Client: Which surface of the target does the binder cover?

Consultant: The target is an archease domain-containing protein from the Microgenomates group, and the sequence may be just one domain of it. The site is a helical face with neighbouring strands and loops, mixing charged, polar and hydrophobic side chains. Every structure and binding effect here is computed, not measured.

Client: The target sequence is MQNAKLRNKFKFLPDIATADLAFEAFGKDASELFENAGLALESAMVESDSLKTREVKEINLKNENLENLLSSFLEELVFLKDSEQLLFNSITCEIRSESNSRKNSYELESKLGGEKINHKKHKLGVDVKAVTKHLFKIEQLGDKTYHCLVVLDV

The starting minibinder, 63 residues long, is DEEDRKEIEEFKERALPHIKNEEDKKEFERFYKKLMKENPGESIEELRYKLLKYFREIIPRER

For step one, how's binding affected by A15S+Y49R?

Consultant: Negatively, by prediction. Binder position 15, in helix 1, gains a hydroxyl, and position 49, in helix 3, trades a ring for a positive charge. Neither this variant nor the start has a reliable placement on the target, so contacts can't explain it.

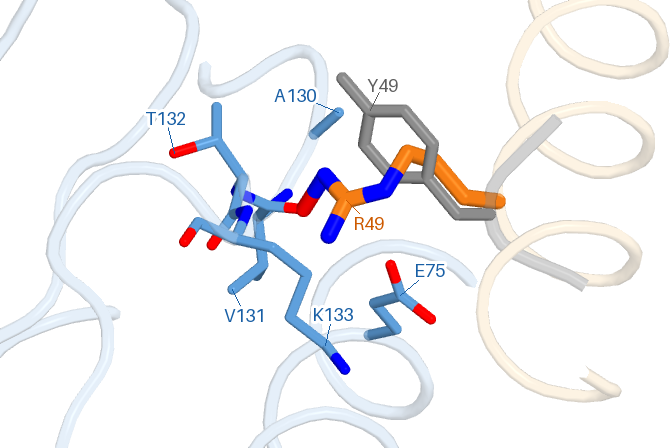
Y49R with target Glu75, Ala130 and Lys133; close-ups show the old side chain in gray, the new in orange and target residues in blue. The close-ups each come from a single predicted structure, whose polar contacts are dashed; only those that persist from model to model count as bonds in the text.

Client: Is the A15E+E45Y variant a weaker or stronger partner for the target?

Consultant: Weaker, the prediction suggests. Helix 1 gains an acid and helix 3 swaps one for a ring, but where the binder sits remains uncertain.

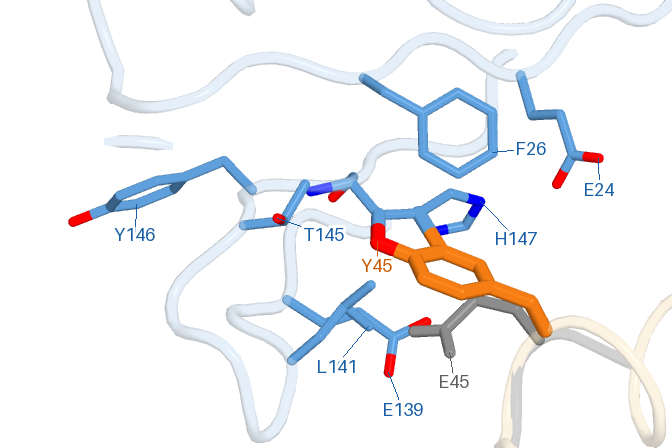
E45Y with target Glu24, Phe26 and Tyr146, the old binder laid onto the new pose.

Client: What's the verdict on A15F+Y49F?

Consultant: Unfavourable, with weaker predicted binding. Adding a ring at 15 and removing the hydroxyl at 49 makes the binder greasier without settling it anywhere.

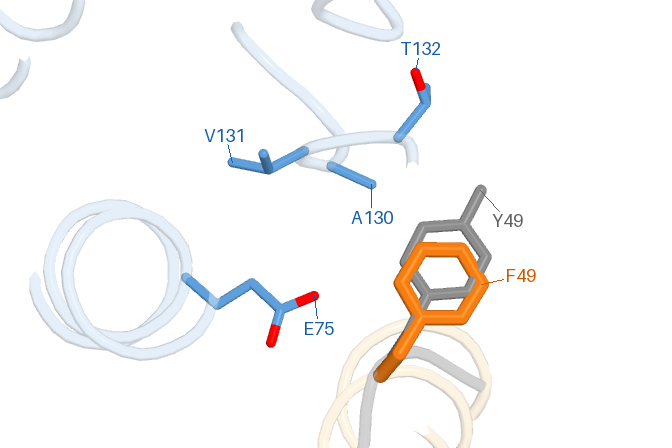
Y49F with target Glu75, Ala130 and Val131.

Client: How's binding affected by R14L+E45D+L52M?

Consultant: It's predicted to fall. Helix 1 loses a positive charge, while helix 3 gets a shorter acid and a more flexible hydrophobe. There are no dependable contacts to interpret.

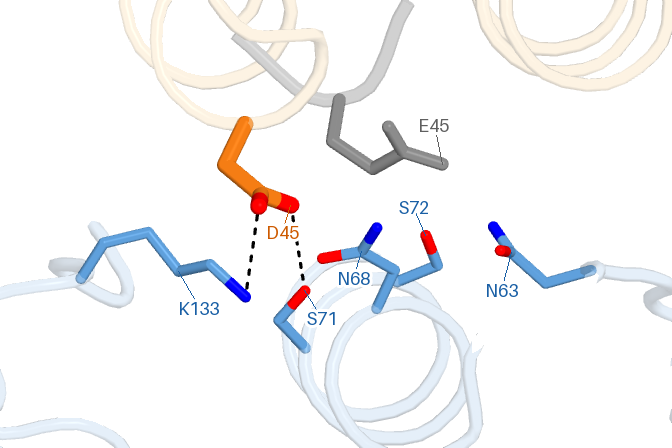
E45D with target Asn68, Ser71 and Lys133.

Client: Is E45Q+L52F a weaker or stronger partner?

Consultant: Weaker, as modelled. A neutral amide at 45 and a nonpolar ring at 52 still leave the placement unresolved.

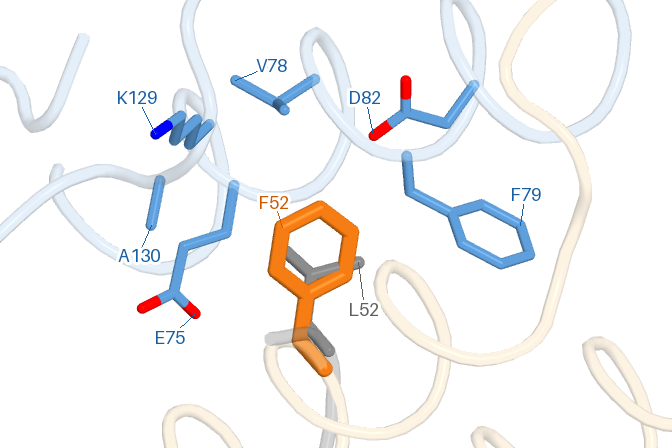
L52F with target Val78, Phe79 and Asp82.

Client: What's the verdict on F11W+R56L?

Consultant: Unfavourable: predicted binding drops. The ring in helix 1 grows and helix 3 loses a positive charge, again without a trustworthy interface to say why. The start remains the running best.

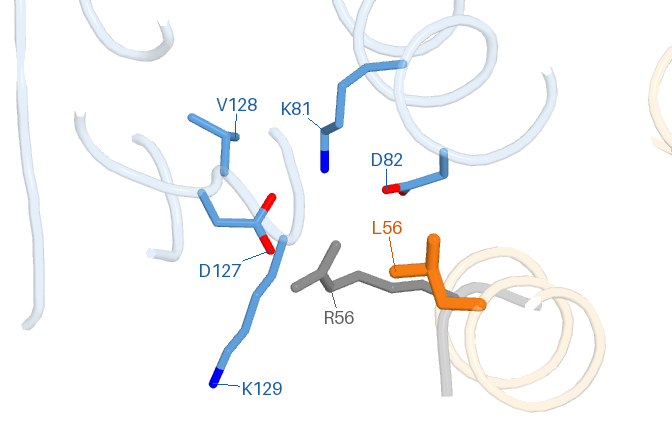
R56L with target Lys81, Asp82 and Asp127.

Client: How's binding affected by E45K+L52H?

Consultant: Very positively, by prediction, and a defined interface appears. The binder's Lys45 lies against target Lys133, while its His52 rests on target Val78 and Phe79 and hydrogen-bonds to Asp82. Histidine plausibly suits this border between greasy and acidic surface, offering a flat ring and a polar group that leucine, methionine and phenylalanine lack. Removing an acid at 45 may also help near target Glu75, so neither substitution gets sole credit. This becomes the running best.

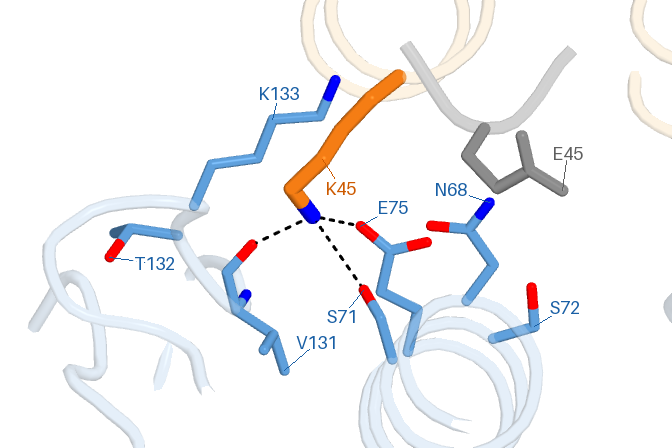
E45K with target Ser71, Glu75 and Lys133.

Client: Is R48F+F55L a weaker or stronger partner than that?

Consultant: Much weaker, it appears from the model. In helix 3, Arg48 forms salt bridges with target Glu75 and Glu76, and Phe55 covers target Phe79, Asp82 and Ser83. The variant gives up both the charge and the broad ring at 55, and no longer docks convincingly. Either loss could be responsible.

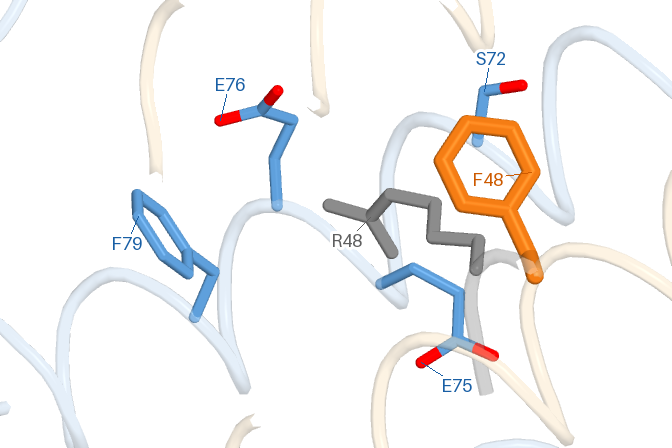
R48F with target Glu75, Glu76 and Phe79.

Client: What's the verdict on Y49A+F55H+R63E?

Consultant: Strongly unfavourable, with far weaker predicted binding. The binder's Tyr49 touches target Ala130 and hydrogen-bonds to Asp153, whereas alanine makes no lasting contact. His55 keeps Ser83 but loses Phe79 and Asp82, suggesting that a smaller, polar ring covers this patch poorly. At the binder's tail, Glu63 merely grazes target His119, where arginine had no stable partner.

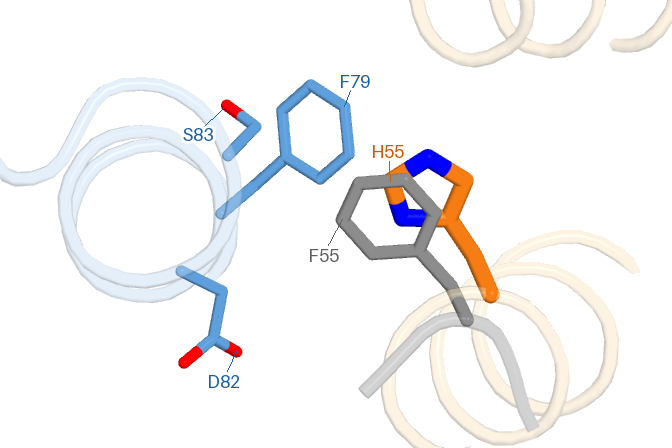
F55H with target Phe79, Asp82 and Ser83.

Client: How's binding affected by R48A+H52Y+F55Q?

Consultant: Very negatively, the prediction says, and the placement becomes unreliable. Alanine can't pair with the target's glutamates, tyrosine may be too long to reproduce histidine's bond to Asp82, and glutamine offers Phe79 no ring. These occupy successive turns of helix 3, and their effects can't be separated.

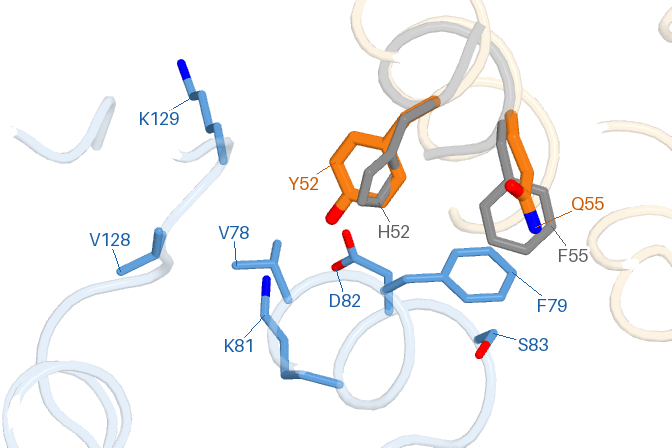
H52Y and F55Q with target Val78, Phe79 and Asp82, the variant laid onto the earlier design's pose.

Client: Is H18N+R56Y a weaker or stronger partner?

Consultant: Far weaker, as computed, with no secure docking. His18, in helix 1, lies along target Ser83 and Glu84 and hydrogen-bonds to the Ser83 backbone. Arg56, in helix 3, leans on target Lys129 and forms salt bridges with Asp82 and Asp127, despite the like charge of Lys81 nearby. Tyrosine can't make those bridges, a plausible cause, though the substitution at 18 may contribute.

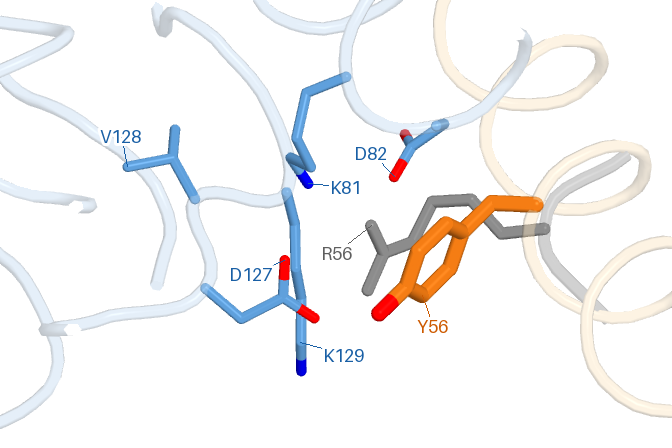
R56Y with target Asp82, Asp127 and Lys129, the variant laid onto the earlier design's pose.

Client: What's the verdict on R14H+Y49L+F55H?

Consultant: Very unfavourable: predicted binding falls sharply and the interface becomes uncertain. The binder's Arg14 pairs with target Glu76 and lies across Phe79, and histidine is shorter and mostly uncharged. Leucine at 49 can't hydrogen-bond to Asp153, and Phe55 is again replaced. Any of these could matter.

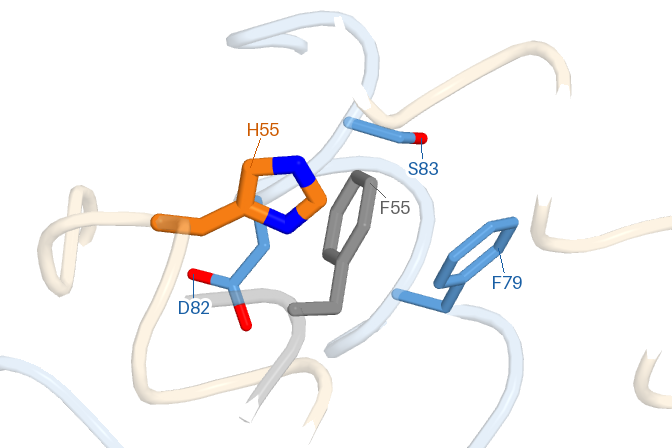
F55H with target Phe79, Asp82 and Ser83, the variant laid onto the earlier design's pose.

Client: How's binding affected by D4T+R5E+Y49R?

Consultant: Positively, by prediction, though the contacts don't explain it. Positions 4 and 5, early in helix 1, make no consistent contact before or after. Arg49 only brushes target Ala130 and loses tyrosine's bond to Asp153, and the binder's Arg48 loses its bridge to Glu75. Y49R was also part of the unfavourable first step, so its worth may depend on its company. All three substitutions enter the running best.

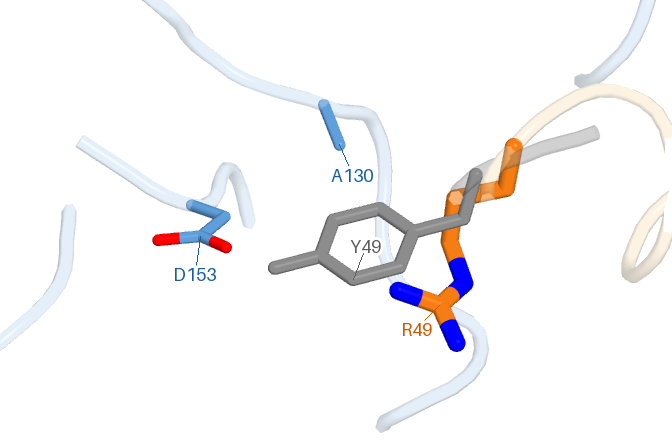
Y49R with target Ala130 and Asp153.

Client: Is H18A+K45Q a weaker or stronger partner?

Consultant: Stronger, the model suggests, and both carry forward. Ala18 still touches target Ser83 but gives up the backbone bond and Glu84, so those appear dispensable. Gln45 hydrogen-bonds to target Ser71 and Glu75, where lysine sat against the like-charged Lys133. A neutral amide plausibly suits these mixed charges, although Gln45 with Phe52 didn't help the starting design, so it isn't sufficient in every setting.

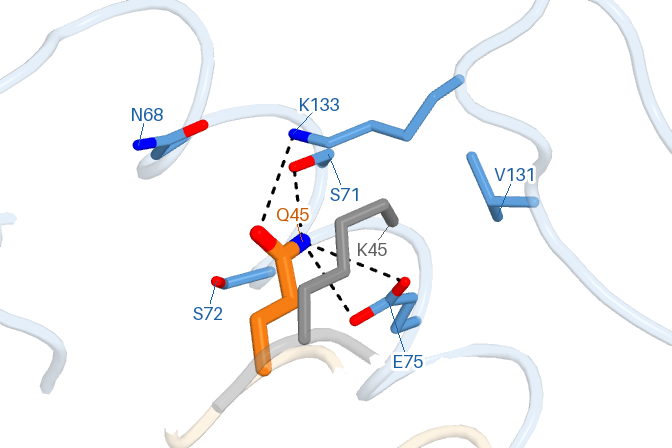
K45Q with target Ser71, Glu75 and Lys133.

Client: What's the verdict on F11M+E46D?

Consultant: Favourable: predicted binding improves, giving a new running best. Met11 keeps phenylalanine's contact with target Phe79, so that contact doesn't require a ring. In helix 3, Asp46 forms a salt bridge with target Lys133, where glutamate had no regular partner, and the binder's Arg49 now settles against Glu75. The shorter acid may hold its charge in a better place, but its share isn't isolated.

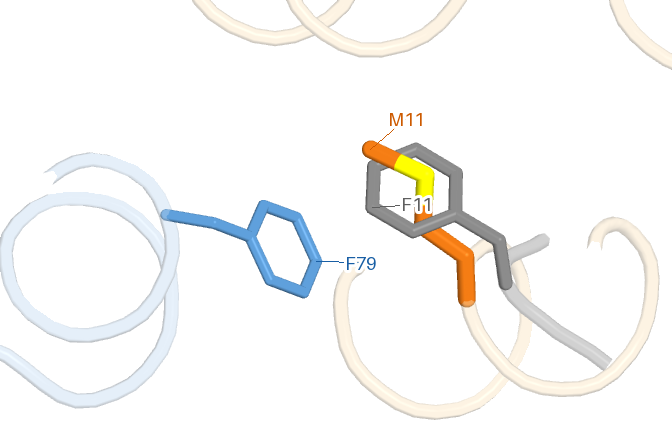
F11M with target Phe79.

Client: How's binding affected by R48L+R56H?

Consultant: Very negatively, as modelled. Leu48 loses arginine's bridge to target Glu76 and finds nothing in return. His56 still touches target Asp82 and Lys129 and hydrogen-bonds to Asp82, but the bridges to Asp82 and Asp127 go. So do the binder's Gln45 bonds to Ser71 and Glu75. I infer that these acidic patches favour long, positive side chains.

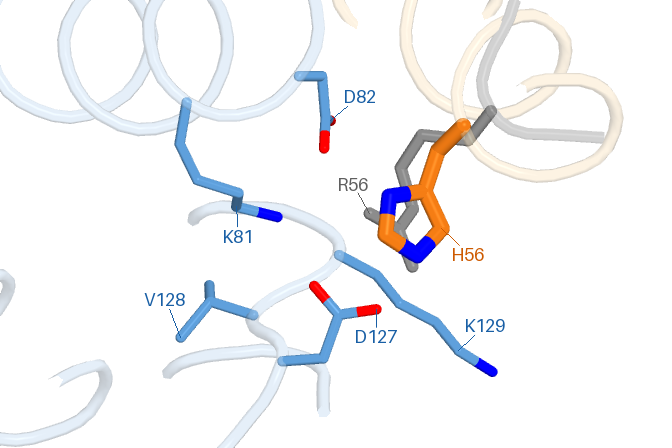
R56H with target Asp82, Asp127 and Lys129.

Client: Is R56M+E62D a weaker or stronger partner?

Consultant: Weaker, by prediction, so the running best stands. Met56 keeps contact with target Asp82 but loses Lys129 and the salt bridges, suggesting that length without charge isn't enough. In the binder's tail, Asp62 loses glutamate's faint contacts around target Lys81 and His119, and Ile59 comes away from Asp82.

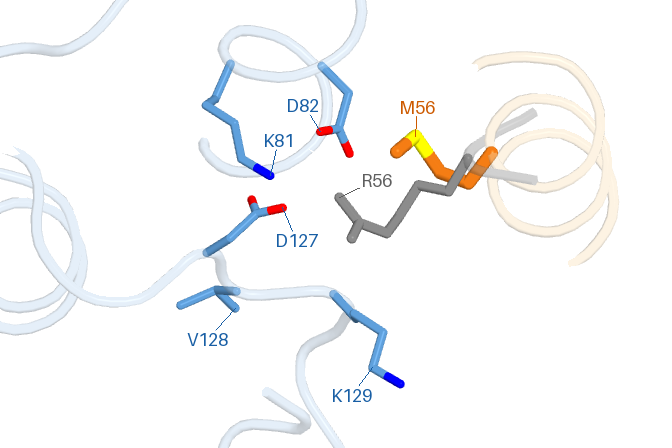
R56M with target Lys81, Asp82 and Asp127.

Client: Which design comes out best overall?

Consultant: The one from step fifteen, carrying D4T+R5E+F11M+H18A+E45Q+E46D+Y49R+L52H. It has a confidently modelled interface and is predicted to bind far better than the start.

Its sequence is DEETEKEIEEMKERALPAIKNEEDKKEFERFYKKLMKENPGESIQDLRRKLHKYFREIIPRER

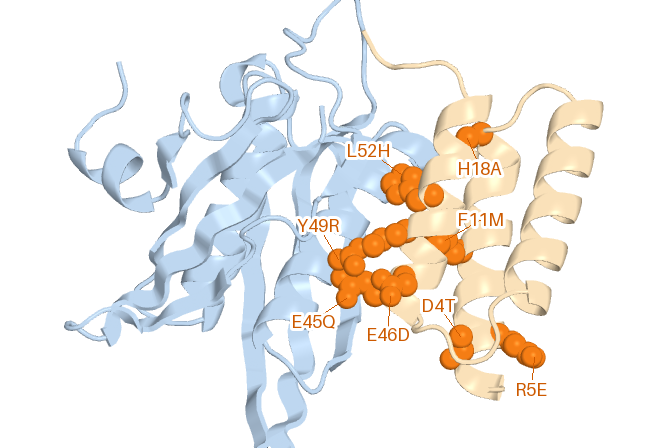
The whole final complex, with the target in pale blue, the binder in pale orange and side chains that differ from the start as orange spheres.

Client: So what does this target want from a binder?

Consultant: The predictions favour hydrophobic cover for target Phe79, ringed by matched charges. From the binder's helix 1, Met11, Ala15 and the stem of Arg14 meet Phe79, and small Ala18 suffices against Ser83. From helix 3, Phe55 supplies a broad nonpolar ring, and His52 a compact polar one that meets Val78 and Phe79 while bonding to Asp82. Ile59 also rests on Asp82.

Around that centre, they favour arginines facing the target's acids: binder positions 14 and 48 for Glu76, 49 for Glu75, and 56 for Asp82 and Asp127. Gln45 offers an amide to target Ser71, Ser72 and Glu75, and Asp46 a short acid to Lys133.

They argue against removing the positive charge at 48 or 56, replacing Phe55 with something smaller or more polar, and bulkier rings at 52. Every substitution came with others, so these preferences are inferences from combinations.